A methionine sits in a helix of small ribosomal subunit protein bS18 from Thermodesulfobacterium geofontis, with an isoleucine beside it and a largely hydrophobic loop just beyond. This is the target site for a helical minibinder of 92 residues.

Target sequence: MDDILNIKRRFLTRKKICKFCVDPNLKIDYKNPEILKPFLNEKGMIIHRKQTGTCAYHQRRLSIAIKRARIMALLPFAADIEME

Starting binder: SEDEEEVDEVVEAVVKIIREVRESLGIEPGPKHDRQLKRPSKILRRKLLKKSNKDKFKKLRKLFEDDGVDEDEVFEVLFELLEDFEEELEED

A model of the two together, with the target as the first chain:
């Protein structure tokens, strides 16, 4: 296993592509929590865009839609998961 | 008081619409789902009791005076009213 070569390839291939930029049928919609759930961690917090590859434009729209879905009680608030 | 009763009527009407949208998305009504609505209901009530939100309260109340409720207009006002209620860890 070539650790140095693997490190260089992981660095060059670590740039994830924003799923919303490449798929015009994938729309950010607060009424569709199934699209939004993968962007929340186990604590119900919004996952940082470096982990998902979401571009800054779509990350902002995603955050707005998630907050709206929480108001509709379609997604959990982060505090609700911590309160047992 | 008179103001609190008017606010509670509007909150209940909004919660009813939220419940109907949740049902249309496949979420069954019941005690578990009513518990999930408690926090949004409490936040909405607190916001509508503030004098700074009196215009938005009147706008919501007017929307419910018509025979047909326009859910999109209700949600537009609701989301404007509640957009600042929570800070998130992810801010880019």
């Amino acid at each position: 296993m070539d650790d140095i070569l693997n490190i260089k390839r992981r660095f060059l291939t670590r740039k994830k592509i924003c799923k919303f930029c490449v798929d015009p049928n994938l729309k950010i919609d607060y009424k569709n929590p199934e699209i939004l759930k993968p962007f929340l961690n186990e604590k119900g917090m919004i996952i940082h865009r470096k982990q998902t590859g979401t571009c800054a434009y779509h990350q902002r729209r995603l955050s707005i839609a998630i907050k709206r879905a929480r108001i509709m009680a379609l997604l959990p608030f982060a505090a609700d998961i911590e309160m047992e | 008081s008179e103001d609190e009763e008017e606010v509670d009527e509007v909150v209940e009407a909004v919660v009813k619409i939220i419940r109907e949208v949740r049902e249309s998305l496949g979420i069954e009504p019941g005690p578990k789902h009513d518990r999930q609505l408690k926090r949004p209901s409490k936040i909405l009530r607190r916001k509508l009791l503030k004098k700074s939100n009196k215009d938005k309260f009147k706008k919501l109340r007017k929307l419910f005076e018509d025979d047909g409720v326009d859910e999109d207009e209700v949600f537009e006002v609701l989301f404007e009213l509640l957009e600042d209620f929570e800070e998130e860890l992810e801010e880019d």

The methionine is target M72. All structures here are computed, and calculation, not measurement, decides whether a substitution strengthens binding, weakens it or leaves it alone.

## Positions 18 and 85

Binder I18 rests on target M72, and binder F85 on target F77. What happens with I18Q and F85T? The mutant is a poorer predicted binder, with no reliable placement, so the start remains the running best. Polar side chains probably cover these hydrophobic partners less well.

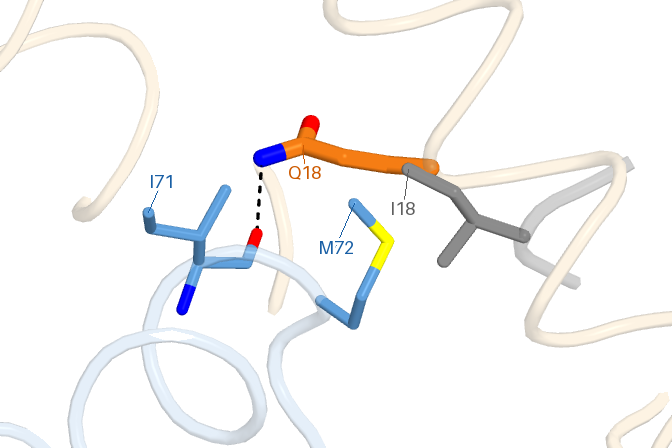
I18Q beside target I71 and M72, with the old side chain gray, the new one orange and target residues blue. Only one of the repeated predictions is pictured each time, with dashes for its possible hydrogen bonds; some don't hold up in repeat predictions, and the text doesn't count them.

## Positions 39 and 90

Binder R39 touches target F77 and forms a salt bridge with target D80, while binder E90 meets target H48. What do R39I and E90N do? Predicted affinity is about the same, and neither is kept. Binder I39 still reaches F77, joined by I43, while N90 only grazes H48. The salt bridge seems dispensable.

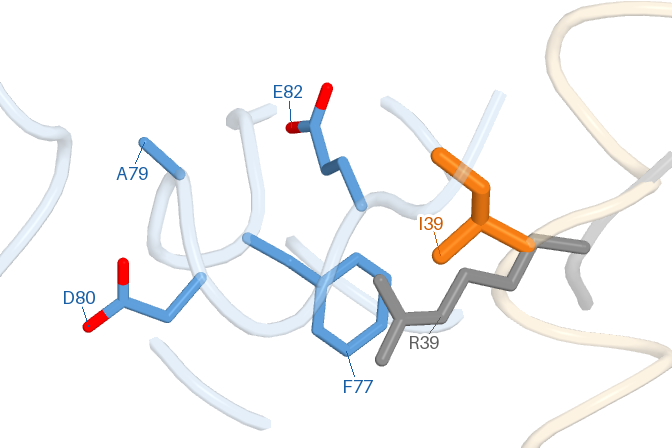
R39I with target F77, A79, D80 and E82.

## Positions 43 and 47

Neither I43 nor K47, in binder helix 2, holds a steady target contact. Can I43A and K47R matter? They are expected to enhance affinity greatly, and both enter the running best.

The new residues make no lasting contact either, but the binder shifts: its D72 forms a salt bridge with target K31, its F75 also meets K31, and its R39 leaves target F77. Altered helix packing may be responsible, though the contacts cannot say which substitution matters.

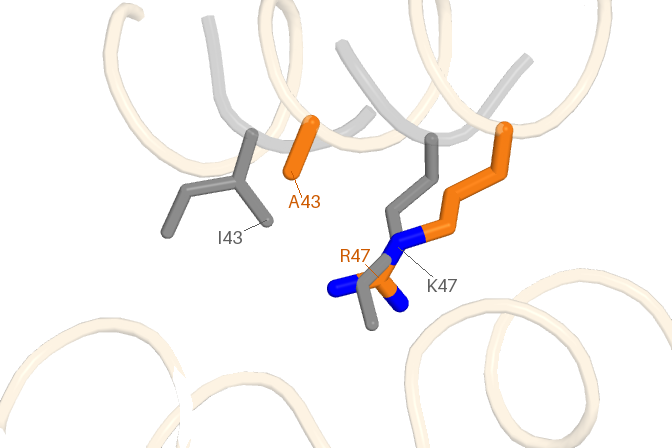
I43A and K47R, with no target residue near enough to draw.

## Positions 27 and 33

Binder I27, in a loop, grazes target L74, and binder H33 has no steady partner. How do I27F and H33A fare? The predicted effect is positive, and both are carried forward.

F27 lies against target P33 and L74, while binder A33 brushes target A73. Binder R22 and Q36 gain hydrogen bonds to the backbone of target M72 and R70, respectively, although binder F75 leaves target K31. The larger ring plausibly covers surface that isoleucine cannot reach, but H33A may share the credit.

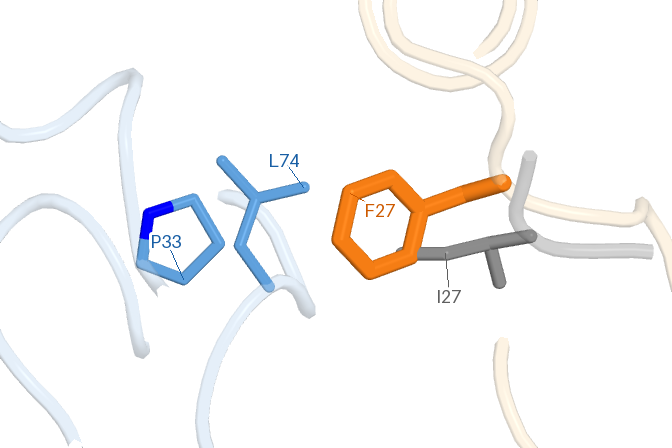
I27F with target P33 and L74.

## Positions 75 and 82

In binder helix 4, F75 covers target M72 and L82 covers target I71. What follows from F75K and L82G? The calculation strongly disfavors the pair. K75 still touches M72, but G82 hardly reaches I71, and the binder moves. Glycine removes packing and tends to destabilize helices, while lysine may bring charge too near a hydrophobic patch.

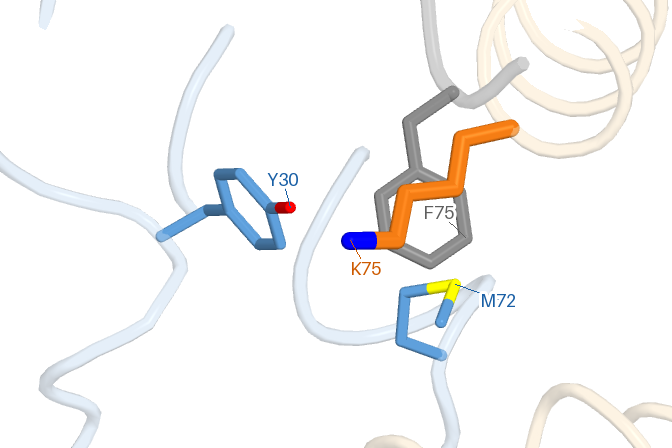
F75K with target Y30 and M72.

## Positions 36, 40, 72 and 79

Binder Q36 hydrogen-bonds to the backbone of target R70 and L75, and P40 touches target I71 and F77. Binder D72 pairs with target K31, and F79 nestles among target Y30, R68, I71 and M72. What of Q36Y, P40M, D72Q and F79L? They are expected to reduce affinity sharply, and no dependable complex emerges. Too many interactions change to blame any one.

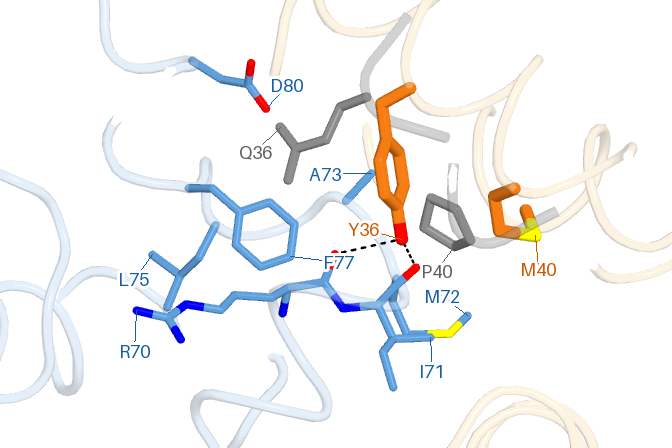
Q36Y and P40M with target R70, I71, M72, A73, L75 and F77.

## Positions 36 and 79

Suppose the backbone-binding Q36 turns hydrophobic and the nestled F79 turns polar: how do Q36I and F79Q do? This is a far poorer predicted binder, with uncertain placement. Isoleucine's side chain cannot hydrogen-bond, and glutamine lacks a broad hydrophobic face, so either loss could account for it.

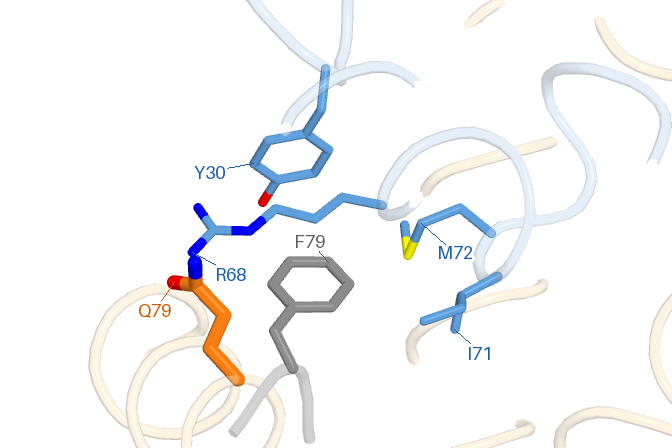
F79Q overlaid on the earlier pose, with target Y30, R68, I71 and M72.

## Positions 18, 78, 79 and 86

Binder I18 touches target M72, L78 touches target I71, and F79 spans both. Binder E86 lies along target K67 and F77 and forms a salt bridge with target R70. Where do I18M, L78V, F79I and E86D lead? The predicted effect is strongly negative.

M18 retains M72 and V78 switches to it, but I79 keeps only target Y30 and R68, and D86 loses the bridge. Reach seems to matter even when chemical class is preserved.

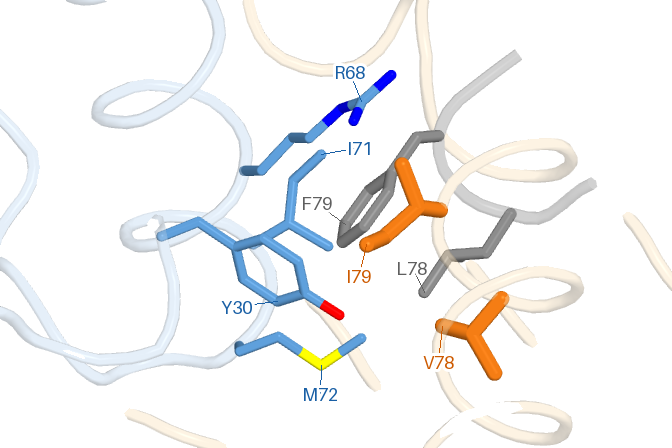
F79I and L78V with target Y30, R68, I71 and M72.

## Positions 25, 39, 78 and 85

Binder L25 rests on target K31 and L74, while binder R39, L78 and F85 meet target D80, I71 and F77, respectively. What comes of L25S, R39Y, L78F and F85Y? They are expected to hurt considerably. F78 and Y85 keep their partners, and Y39 has none. S25 bonds to the K31 backbone but abandons L74, and binder F27 leaves target P33, suggesting that the new bond cannot repay the lost packing.

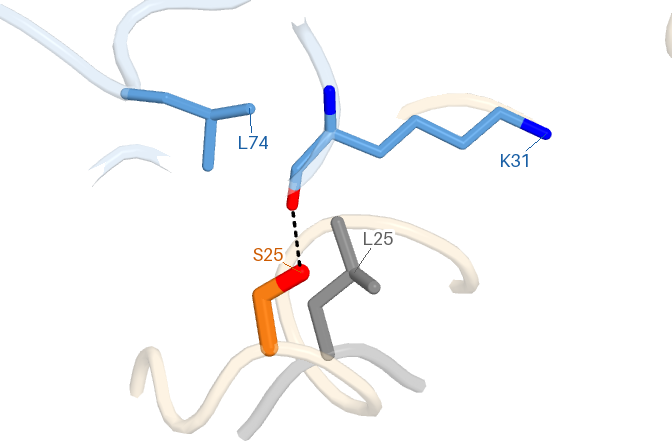
L25S with target K31 and L74.

## Positions 25, 37, 39 and 78

Binder L37 sits on target A73, with L25, R39 and L78 placed as before. What about L25A, L37I, R39S and L78R? The mutant is heavily disfavored by the calculation and cannot be placed with confidence. Less bulk against target L74 and a charge beside target I71 are plausible causes.

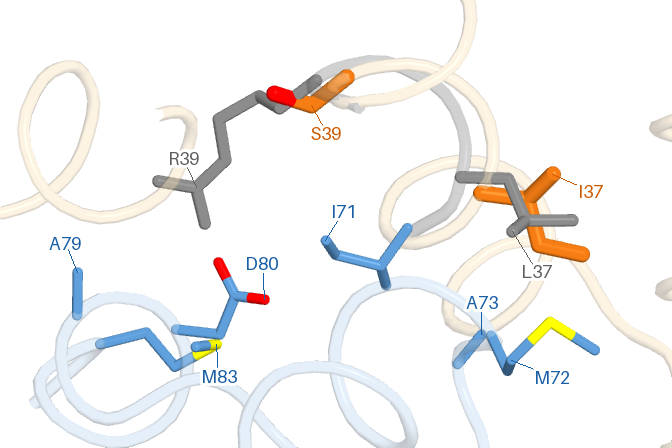
L37I and R39S with target I71, M72, A73, A79, D80 and M83.

## Positions 25 and 82

Binder L25 contacts target K31 and L74, and L82 contacts target I71. How does the site receive L25Y and L82I? Predicted affinity falls steeply. I82 keeps I71, but Y25 loses L74 and the binder shifts. Leucine's particular shape may suit one or both positions.

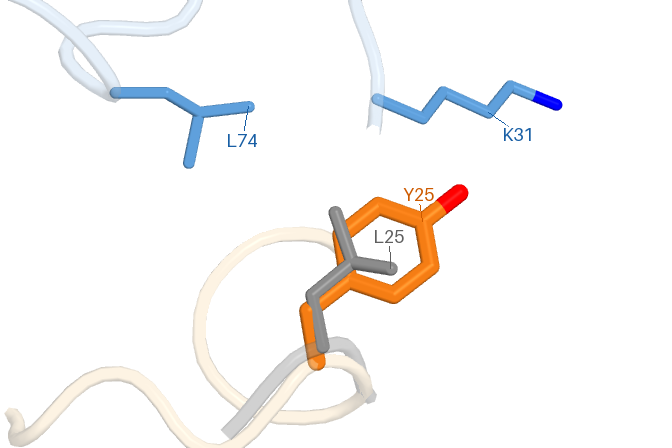
L25Y with target K31 and L74.

## Positions 75 and 86

Binder F75 leans on target M72, and E86 pairs with target R70. What do F75V and E86Q change? The predicted effect is roughly neutral, and the running best stands.

V75 still meets M72, and Q86 lies against target R70 and F77 without a salt bridge. The binder shifts, losing the hydrogen bonds from its Q36 and from its R22 to target M72. Apparently the ring, the charge and these bonds can be spared in this arrangement.

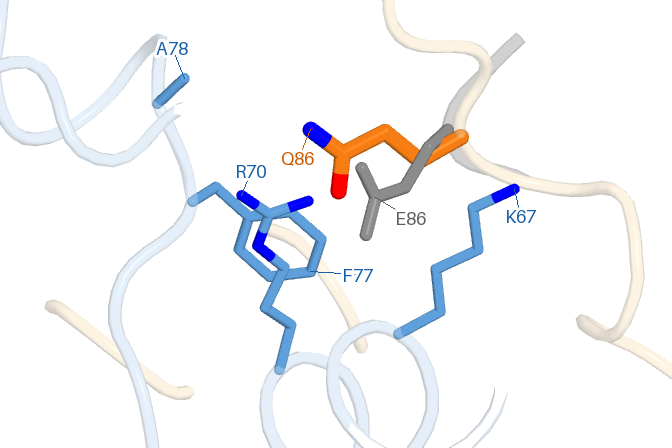
E86Q with target K67, R70, F77 and A78.

## Positions 2, 17, 39 and 61

Of binder E2, I17, R39 and R61, only R39 has a steady partner, target D80. What results from E2L, I17L, R39A and R61L? The calculation favors this mutant, and all four join the running best. The salt bridge disappears and no new residue holds on to the target, so the contacts leave the gain unexplained.

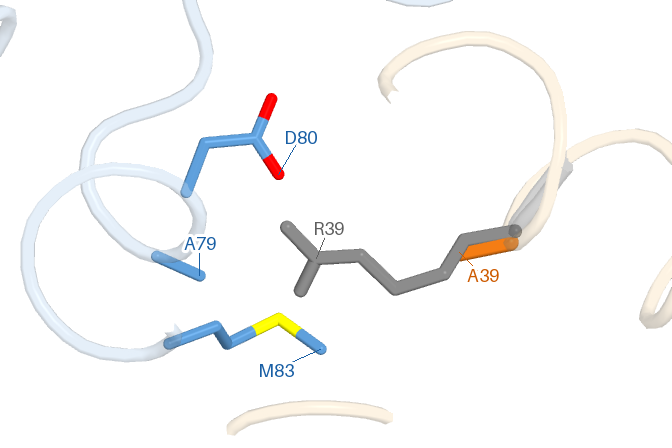
R39A with target A79, D80 and M83.

## Positions 18, 36, 79 and 85

Binder I18 and F79 share target M72, while binder Q36 and F85 share target F77. How do I18Y, Q36Y, F79E and F85W fare? They are expected to hurt greatly, and the model finds no trustworthy arrangement. Larger rings may crowd the interface, and glutamate probably suits the hydrophobic berth of F79 poorly.

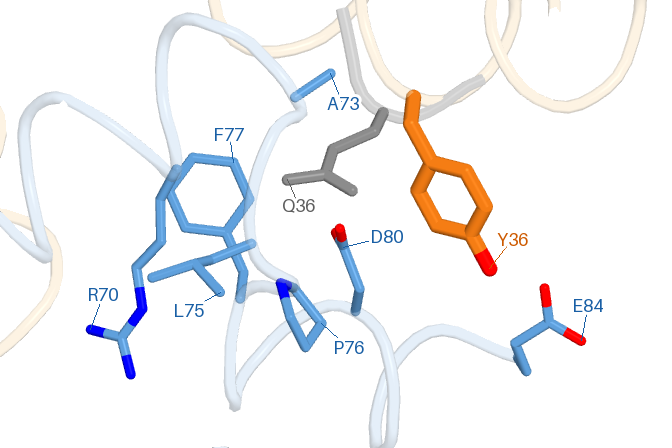
Q36Y overlaid on the earlier pose, with target R70, A73, L75, P76 and F77.

## Positions 22 and 86

Binder R22 bonds to the backbone of target M72 and A73, and E86 bridges to target R70. What happens with R22K and E86I? The result is a much poorer predicted binder. K22 keeps the A73 bond and touches target L74, I86 loses steady contact, and binder Q36 loses its bonds. Since glutamine is tolerated at 86, lost packing there may matter more than lost charge, though R22K could contribute.

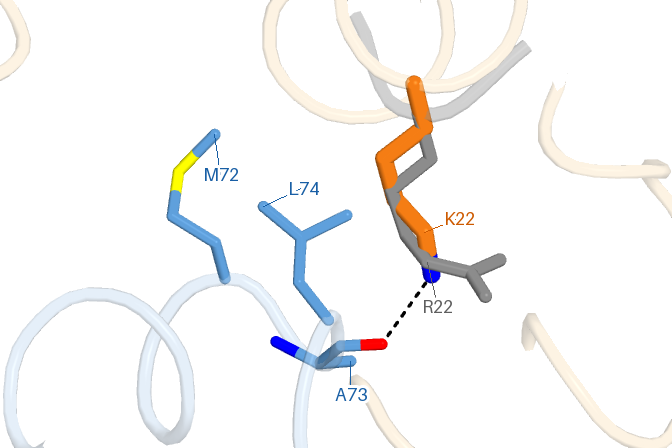
R22K with target M72, A73 and L74.

## Positions 37, 82, 86 and 89

Binder L37 touches target A73, L82 touches target I71, E86 spans target K67, R70 and F77, and L89 has no steady partner. What do L37Y, L82M, E86Y and L89A bring? The predicted effect is large and negative. Y37 and M82 retain their partners, but Y86 keeps only K67, and the binder moves. The bulky tyrosines may disturb the fit.

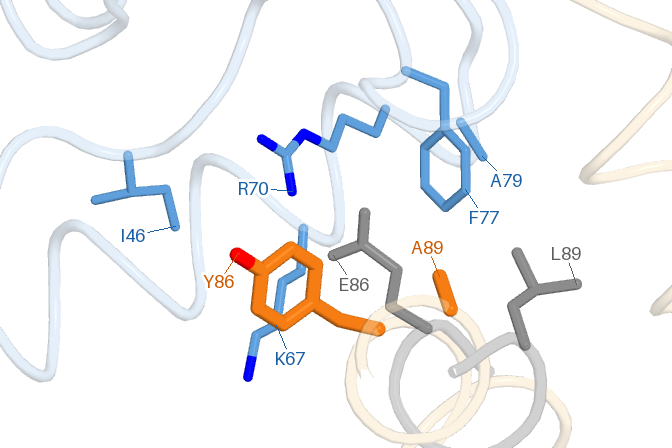
E86Y and L89A with target I46, K67, R70, F77 and A79.

## Positions 22 and 89

With binder R22 bonded to the target backbone and L89 unengaged, what should R22L and L89E do? They are expected to reduce affinity greatly, leaving no credible pose. Leucine cannot supply arginine's hydrogen bonds, a likely cost, though the new charge at 89 is not tested alone.

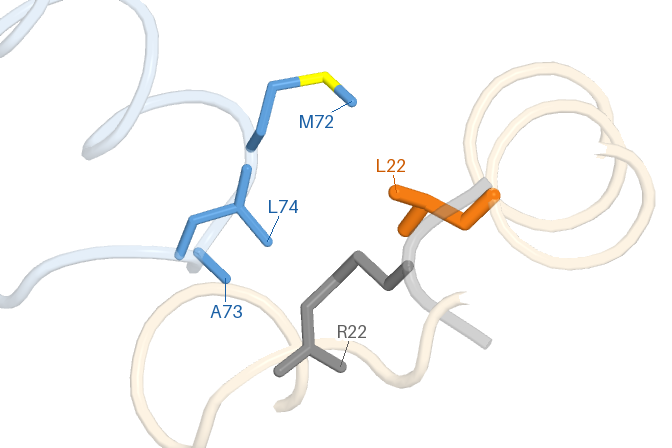
R22L overlaid on the earlier pose, with target M72, A73 and L74.

## Positions 32 and 35

Binder K32 has no lasting contact, and R35 only skims target E84. Do K32A and R35E make a difference? Predicted binding is essentially unchanged, and neither is retained. Binder R22 picks up target L74, but neither new residue engages the target, which suggests that these charges matter little.

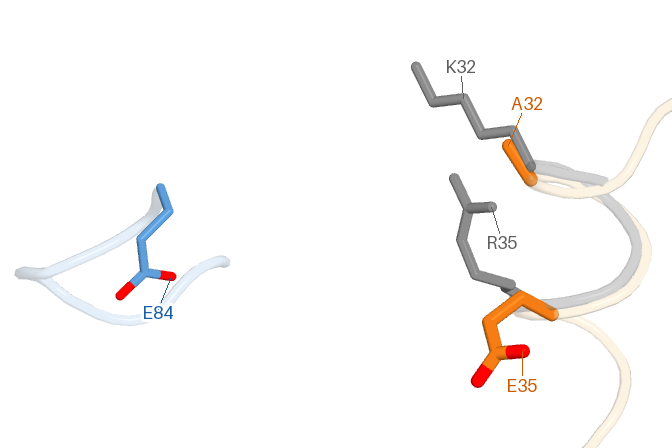
R35E and K32A with target E84.

## Positions 50 and 91

Binder K50, in a loop, and E91, near the chain's end, both lack steady target contacts. What of K50Q and E91N? The calculation shows no real preference, so the running best stays. Both replacements remain unengaged, probably too peripheral to count.

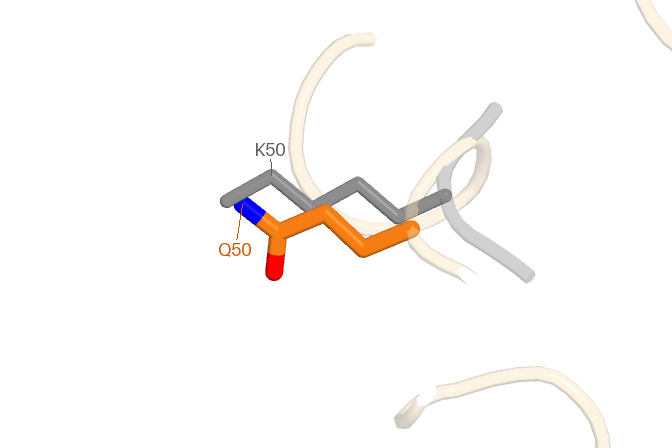
K50Q, with no target residue near enough to draw.

## What the target wants

The best design overall carries E2L, I17L, I27F, H33A, R39A, I43A, K47R and R61L. It is a far better predicted binder than the start, with a confidently modelled interface.

Final binder: SLDEEEVDEVVEAVVKLIREVRESLGFEPGPKADRQLKAPSKALRRRLLKKSNKDKFKKLLKLFEDDGVDEDEVFEVLFELLEDFEEELEED

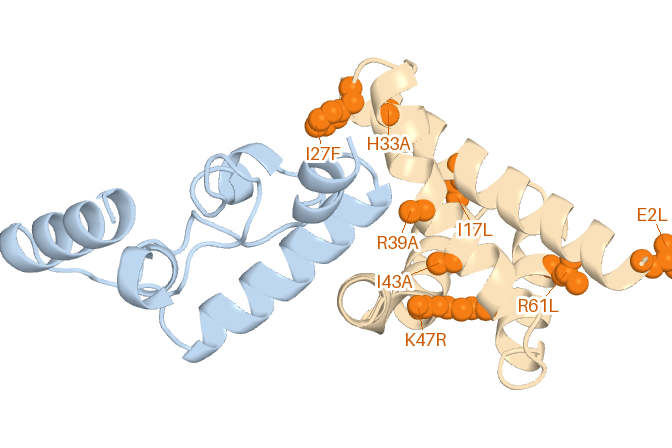
The final complex, with the target pale blue, the binder pale orange and side chains that differ from the start as orange spheres.

The predictions favor hydrophobic cover over target I71 and M72, supplied by binder I18, V21, P40, F75, L78, F79 and L82. F79 spreads widely across this patch, whereas valine appears adequate at 75. Around that center, they favor binder L25 and F27 against target L74, binder L37 against target A73, and binder F85 against target F77.

Among the binder's polar residues, the favored design has R22 and Q36 reaching the target backbone, D72 pairing with target K31, and glutamate at 86 lying along target R70, where glutamine is also tolerated. A salt bridge to target D80 appears unnecessary, and positions without direct contact are worth exploring.

The predictions argue against making the hydrophobic positions polar or charged, giving up the ring at 79, reshaping the leucines at 25 and 82, or putting hydrophobic side chains at 22, 36 and 86. Because every mutant combines substitutions, each of these preferences remains an inference.